Student: The target is a bacterial DUF4258 domain-containing protein. Its sequence is: MKNYQHFHEKIIELAKKHILYTPHAIRQMNSEKRMITTNDVEKVISGGRIIEDYPDDKRGHSCLMHAEINERHIHIVCAPKDNYVAIITAYVPDKEIWSNNFNTRIKK

The binder is a nanobody, which starts as: QVQLQESGGGLVQAGDSLRLSCTTSGSIDDDYAMGWFRQAPGEEREFGASINWLDSTYYADSVKGRFTISRDNAKNTVYLQMNSLKAEDTAVYYCAAGQGYRLTRASGYRYWGQGTQVTVSS

Predicted structure:
């Protein structure tokens, strides 16, 4: 069963308290190819969907989220912590890898 | 253009160790993971191991505990250390690169090397 509603609601509530960005995430977001803003990340958290779940990640339970923001698709990897959400990375998904809806990977 | 080149394959005996290398040329995005796959004759390509840009690693159950993936960014090289080799590890080993944080399926990989043969005699 791939119902992430409870986990997603937890992420949303924690993001209202605080969002912390790793140095890697900031570099990725500021890259010339991406220019992803903190506002974009907030919109992905609040209005996006969890498309992959990483319960055994060494950095704690994390997930991949997707939303379309301003006519482009954004993926973020994030983890809820005790009193904040950590943004591990953010990127624009590669059309050669992801399906047309960017929720699943292309099967070859 | 991104190109991947494997090296280090060969013929070894069961129980031996072997280290494969994969050197990347060209520019690869920081959101790409690197992986090793293998393919025995008549079989589909099988996931072995992957490492992402944050050095998080993932392994197929068949190699977990025996194989170790690692990265040397200064040399643009990814390694697969293979210990306690078995005859069933005989395959062509492929290095690959694809976009993803946890990337354990071939379909998520965009760039592929040409492969290096590993043969383990019993």
């Amino acid at each position: 069963m791939k119902n992430y509603q409870h986990f997603h609601e937890k992420i949303i509530e924690l993001a209202k308290k605080h969002i912390l960005y790793t140095p890697h995430a900031i570099r990725q977001m500021n890259s010339e190819k991406r220019m992803i803003t903190t506002n974009d990340v907030e919109k992905v958290i609040s209005g996006g969907r969890i498309i992959e779940d990483y319960p055994d990640d060494k950095r704690g339970h994390s997930c991949l989220m997707h939303a379309e923001i301003n006519e482009r698709h954004i993926h973020i990897v994030c983890a809820p912590k005790d009193n904040y959400v950590a943004i591990i990375t953010a990127y624009v998904p590669d059309k050669e890898i992801w399906s047309n809806n960017f929720n699943t990977r292309i099967k070859k | 253009q991104v190109q991947l080149q494997e090296s280090g394959g060969g013929l070894v005996q069961a129980g031996d160790s072997l280290r494969l290398s994969c050197t990347t040329s060209g520019s690869i995005d920081d959101d790409y993971a690197m992986g090793w796959f293998r393919q025995a004759p008549g079989e589909e390509r099988e996931f072995g191991a992957s490492i992402n840009w944050l050095d998080s690693t993932y392994y197929a159950d068949s190699v977990k505990g025996r194989f170790t993936i690692s990265r040397d960014n200064a040399k643009n090289t990814v390694y697969l250390q293979m210990n306690s080799l078995k005859a069933e590890d005989t395959a062509v080993y492929y290095c690959a690169a694809g976009q993803g944080y946890r990337l354990t399926r071939a379909s998520g990989y965009r760039y592929w090397g040409q492969g290096t043969q590993v043969t383990v005699s019993s």

What site does it face?

Tutor: A surface made of helix residues such as His24 and Gln28, strand residues such as Tyr54 and Thr89, and loops rich in charged side chains. Numbering runs sequentially along each chain, with no antibody scheme. All structures and outcomes here come from computation, and none reflects a measured affinity. Each round makes one replacement in the template, meaning the best design so far, and is judged against it.

Student: The first round is p.Tyr32Phe, in the binder's CDR1. How does it fare?

Tutor: It underperforms in silico. Tyr32 hydrogen-bonds to target Asp94 and rests against target Ile97. Phenylalanine keeps the ring and drops the hydroxyl, but the variant cannot be placed reliably on the target, so we cannot pin the decline on that bond.

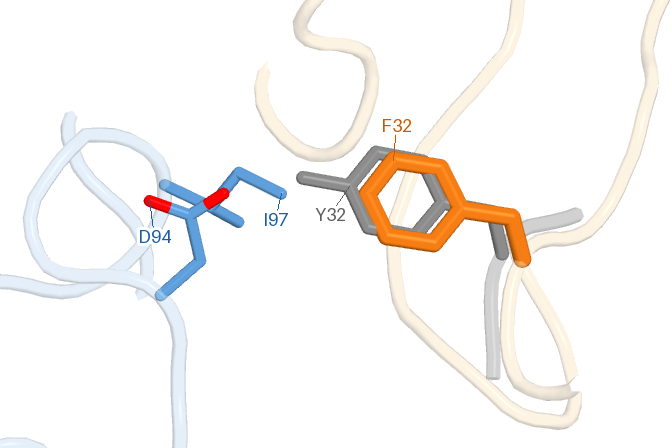
The binder's p.Tyr32Phe, with the old side chain in gray, the new one in orange, and target Asp94 and Ile97 in blue. These views use one predicted model apiece and draw its polar contacts as dashes; the description keeps to bonds found in a majority of the models.

Student: What about p.Gly108Ala, in CDR3?

Tutor: This also underperforms the template. Gly108 only grazes target Ile97 and Arg105, and the alanine variant has no dependable modelled position. Glycine fits tight spaces and allows unusual backbone angles, so a methyl group may crowd or reshape the loop.

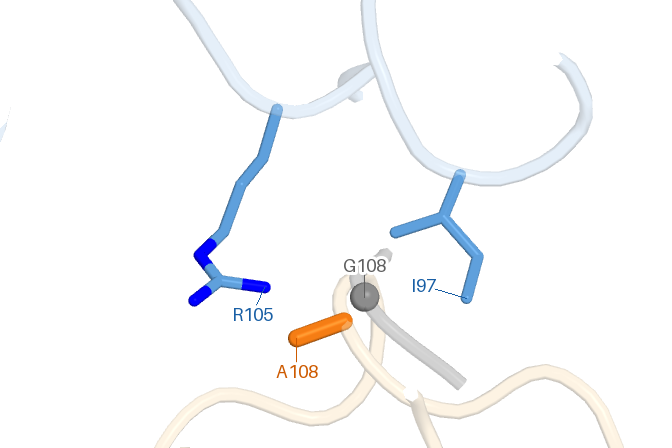
Replacement p.Gly108Ala beside target Ile97 and Arg105.

Student: And p.Arg102Lys, in the same loop?

Tutor: It comes out about level, so the template keeps arginine. Both long, positive side chains lie against target Tyr54. Lysine adds a salt bridge to target Asp56 without evident benefit, perhaps because pairing charges means giving up favorable contacts with water.

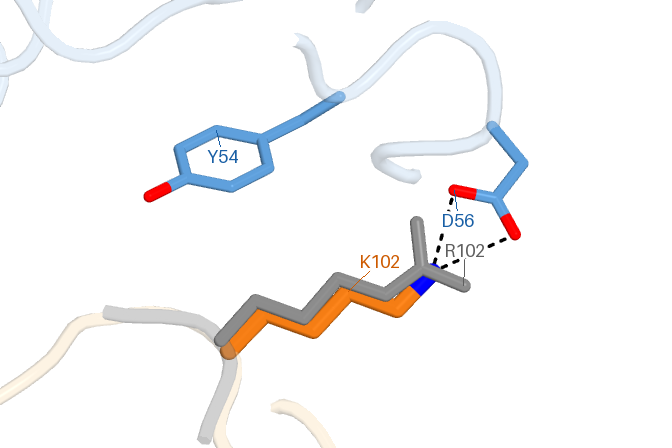
Replacement p.Arg102Lys with target Tyr54 and Asp56.

Student: What comes of p.Gln99Ile, also in CDR3?

Tutor: The variant underperforms in silico. Gln99 nestles against target Tyr91, Pro93 and Asp94, and hydrogen-bonds to Trp98 and the backbone of Val92 and Asp94; a backbone hydrogen bond also links it to target Arg105. Isoleucine yields no trustworthy arrangement. Its branched hydrocarbon cannot make the amide's hydrogen bonds, which plausibly explains the loss.

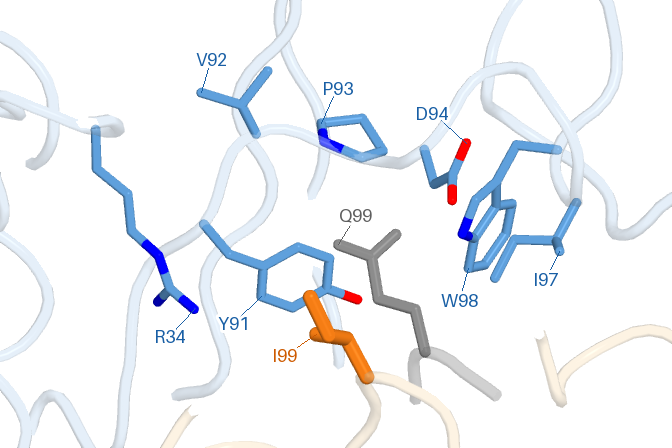
Replacement p.Gln99Ile among target Tyr91, Val92, Pro93, Asp94 and Trp98.

Student: How does p.Tyr109Val do, further along CDR3?

Tutor: It roughly matches the template and is not adopted. Tyr109 has only glancing contact with target Lys108, while valine makes a backbone hydrogen bond to it. The aromatic ring seems to contribute little to this interface.

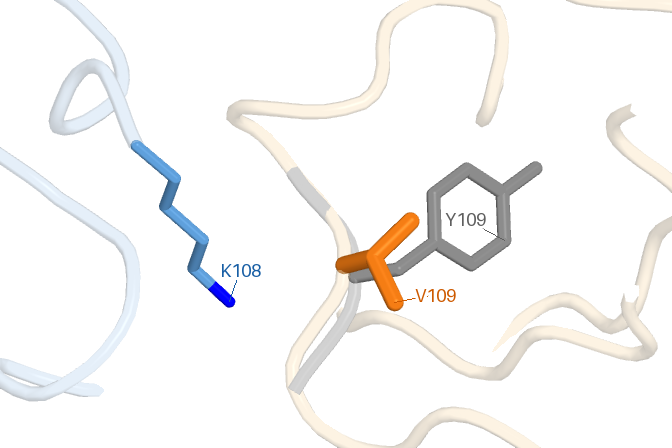
Replacement p.Tyr109Val next to target Lys108.

Student: Back in CDR1, what does p.Tyr32Trp do?

Tutor: It outperforms by a wide margin in silico and becomes the template. Tryptophan stays against target Ile97 but gives up the hydrogen bond to Asp94. Nearby, binder Asp29 and Asp30 gain salt bridges to target Arg34 and Arg27 respectively, and binder Asp31 trades contact with target Tyr91 for Gln28. The larger ring may seat CDR1 so that its acidic residues meet the target's positive charges better.

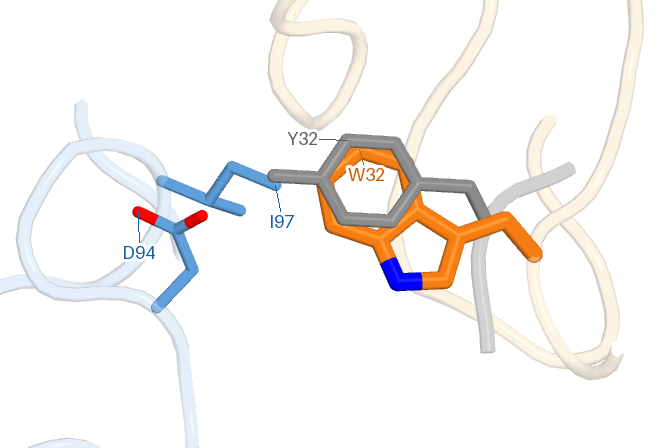
Replacement p.Tyr32Trp with target Asp94 and Ile97.

Student: Next comes p.Asp30Gly, in that same loop. What happens?

Tutor: It underperforms the new template heavily. Asp30 hydrogen-bonds to target His24 and Gln28 and pairs with Arg27, whereas glycine scarcely reaches His24 and Gln28. Binder Asp31 picks up a hydrogen bond to target His24, but binder Leu103 loses target Arg105. Lost polar contacts and a more flexible loop could both contribute.

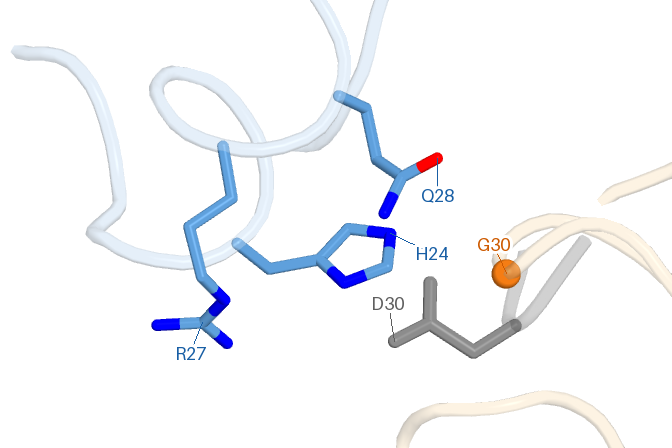
Replacement p.Asp30Gly facing target His24, Arg27 and Gln28.

Student: What is the result of p.Tyr101Phe, in CDR3?

Tutor: Essentially a tie, so tyrosine stays. Tyr101 sits against target Tyr54, Asp57, Val77 and Ile88 and hydrogen-bonds to Asp57. Phenylalanine loses that bond and the Ile88 contact but retains the rest, suggesting that the ring matters more than the hydroxyl.

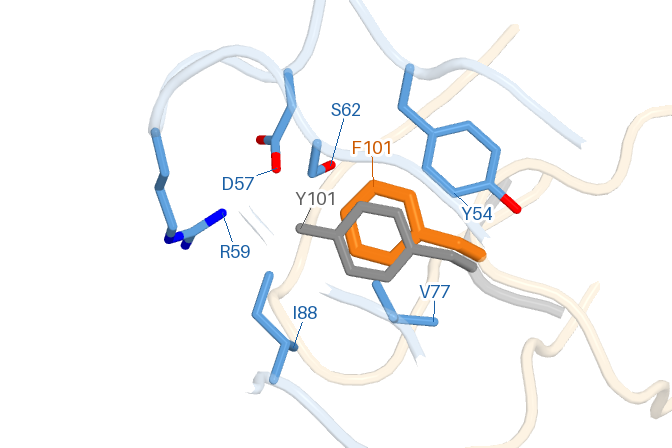
Replacement p.Tyr101Phe among target Tyr54, Asp57, Val77 and Ile88.

Student: And p.Gly108Tyr, in CDR3?

Tutor: In silico it underperforms severely. Where glycine just brushes target Ile97 and Arg105, tyrosine brings a bulky ring, and no reliable complex emerges. Crowding or a distorted loop is a reasonable guess, though there are no new contacts to check it against.

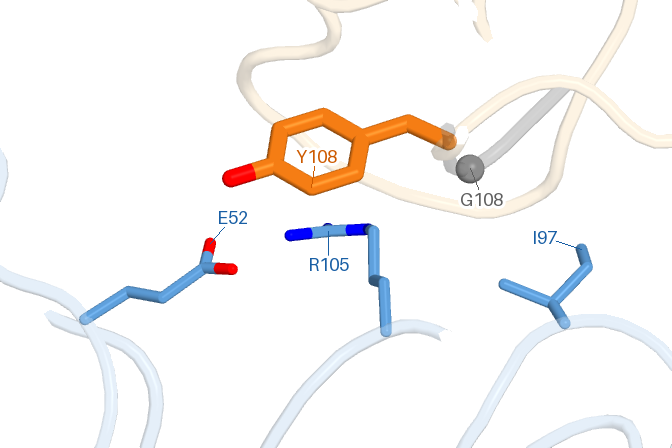
Replacement p.Gly108Tyr laid onto the template's pose, with target Glu52, Ile97 and Arg105.

Student: Turning to CDR2, how does p.Trp53Phe compare?

Tutor: It outperforms in silico, and Phe53 joins Trp32 in the template. Both the old and new rings lie against target His24, Ile88 and Thr89, so the contacts do not explain the gain. The smaller ring may simply fit this patch more comfortably.

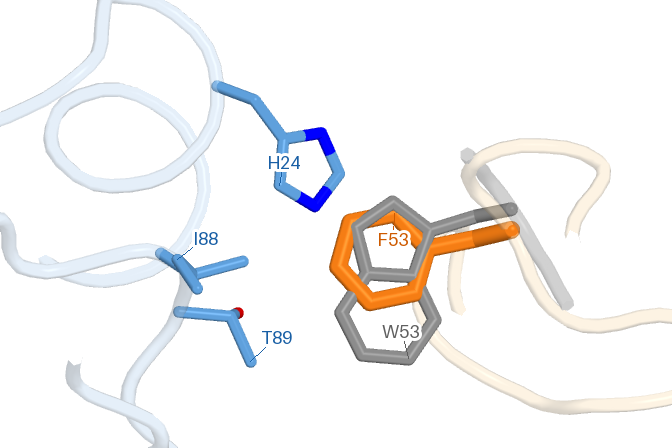
Replacement p.Trp53Phe beside target His24, Ile88 and Thr89.

Student: What about p.Asp31Ser, in CDR1?

Tutor: That one underperforms. Asp31 forms a salt bridge with target Arg34, contacts Gln28 and Thr89, and hydrogen-bonds to the latter. Serine instead leans on target Tyr91. Binder Asp29 gains contact with target Lys33, and binder Asp30 with His24 and Gln28, but Asp30 loses its bridge to Arg27. Binder Phe53 also parts from target Ile88, and binder Leu54 loses its backbone hydrogen bond to target Arg59. The carboxylate probably helps hold the binder in register.

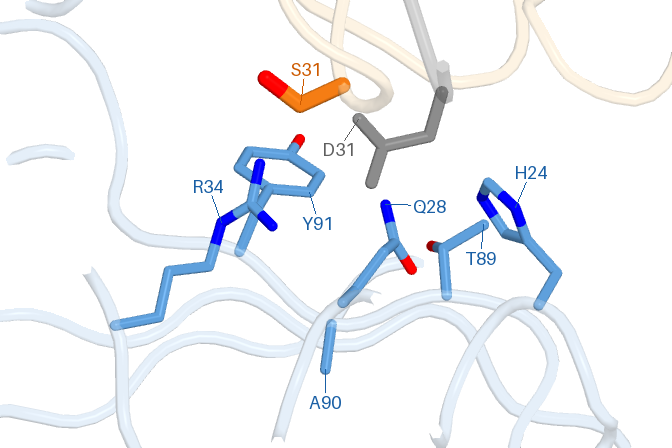
Replacement p.Asp31Ser with target Gln28, Arg34, Thr89 and Tyr91.

Student: The next round repeats p.Gly108Ala on the present template. How does it go?

Tutor: It underperforms again, this time by a large margin. Alanine presses against target Arg105, which glycine only skims, but binder Leu103 loses its own contact with that arginine. The backbone hydrogen bond between binder Leu54 and target Arg59 goes too. Even a methyl group here appears to displace other parts of the binder.

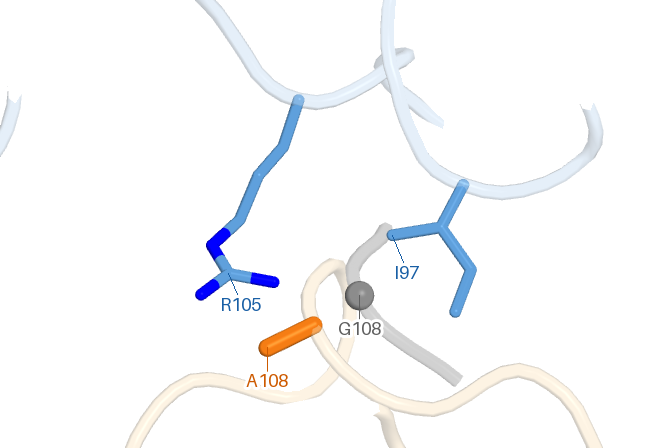
Replacement p.Gly108Ala near target Ile97 and Arg105.

Student: What does p.Ser56Gln do in CDR2?

Tutor: Glutamine outperforms serine in silico and is carried into the template. Ser56 hydrogen-bonds to target Arg59, while the longer Gln56 bonds to target Asp57, whose carboxylate suits an amide donor. That pairing may be the better one, since the gain survives losing the backbone bond between binder Leu54 and target Arg59. Binder Asp30 also loses its salt bridge to target Arg27, so that bridge alone is unlikely to explain the earlier p.Asp30Gly result.

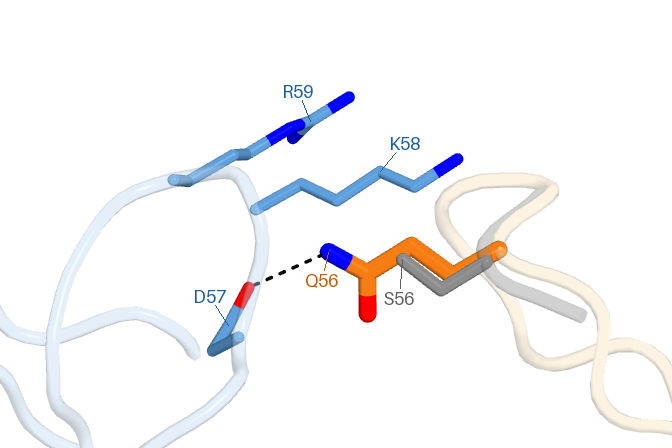
Replacement p.Ser56Gln beside target Asp57, Lys58 and Arg59.

Student: And p.Gln56Arg, at the same position?

Tutor: It underperforms sharply, so glutamine remains. The hydrogen bond to target Asp57 disappears, and arginine finds no lasting partner. One might expect a salt bridge, but Asp57 is followed by target Lys58 and Arg59, which may repel another positive charge.

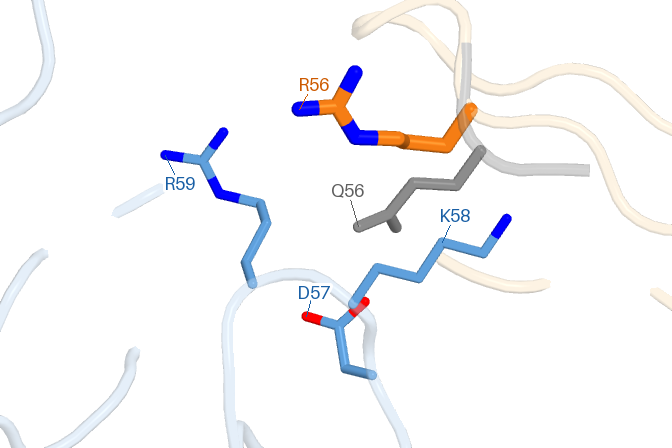
Replacement p.Gln56Arg beside target Asp57, Lys58 and Arg59.

Student: How does p.Phe53Glu fare, also in CDR2?

Tutor: The variant greatly underperforms in silico. Glutamate still contacts target His24 and Thr89, and even hydrogen-bonds to both, but lacks phenylalanine's contact with Ile88. Binder Leu54 gains contact with target His24, while CDR1 loses ground: Asp29 its bridge to target Arg34, Asp31 its hydrogen bond to target Thr89, and Trp32 its contact with target Asp94. Putting a charge on this partly nonpolar patch probably costs more than the new bonds repay.

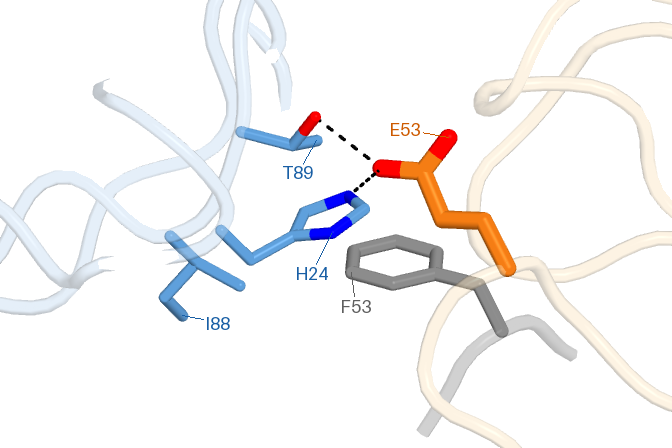
Replacement p.Phe53Glu with target His24, Ile88 and Thr89.

Student: What happens with p.Gly108Glu, in CDR3?

Tutor: It underperforms the template by a long way. Unlike glycine, glutamate lies firmly against target Arg105 and forms a salt bridge with it, and binder Arg110 gains a bridge to target Glu96. Yet binder Trp32, Gln99 and Leu103 lose contact with target Asp94, Pro93 and Arg105 respectively. As with alanine and tyrosine, the likely trouble is having any side chain here.

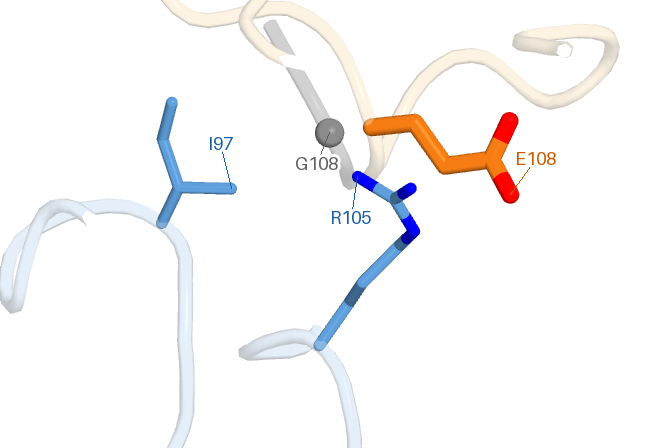
Replacement p.Gly108Glu near target Ile97 and Arg105.

Student: Which design is best overall?

Tutor: The one carrying p.Tyr32Trp, p.Trp53Phe and p.Ser56Gln. It far outperforms the starting design in silico, and its interface is predicted with confidence, although real binding is unknown. Its sequence is: QVQLQESGGGLVQAGDSLRLSCTTSGSIDDDWAMGWFRQAPGEEREFGASINFLDQTYYADSVKGRFTISRDNAKNTVYLQMNSLKAEDTAVYYCAAGQGYRLTRASGYRYWGQGTQVTVSS

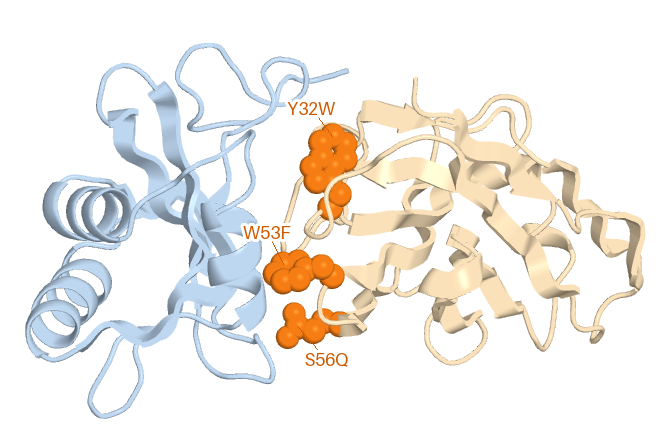
The whole final complex, with the target in pale blue, the binder in pale orange, and the changed side chains Trp32, Phe53 and Gln56 as orange spheres.

Student: So what does this target want from a binder?

Tutor: In CDR1, the predictions favor tryptophan at 32, against target Asp94 and Ile97, preceded by an acidic stretch. Binder Asp29 pairs with target Lys33 and Arg34, and binder Asp31 with Arg34. Aspartate is also much preferred to glycine at 30. In CDR2, they favor a compact aromatic ring at 53, against target His24, Ile88 and Thr89, and a neutral amide at 56 that reaches target Asp57.

In CDR3, they favor glutamine at 99 for its hydrogen bonds to the target's backbone and Trp98, and glycine at 108. Tyrosine or phenylalanine serves at 101, arginine or lysine at 102, and tyrosine or valine at 109. Binder Leu54, Leu103 and Arg110 also contact the target, but no round tests them.

The predictions argue against phenylalanine at 32, removing the aspartates at 30 or 31, glutamate at 53, arginine at 56, isoleucine at 99, and adding a side chain at 108, even one that offers a new salt bridge.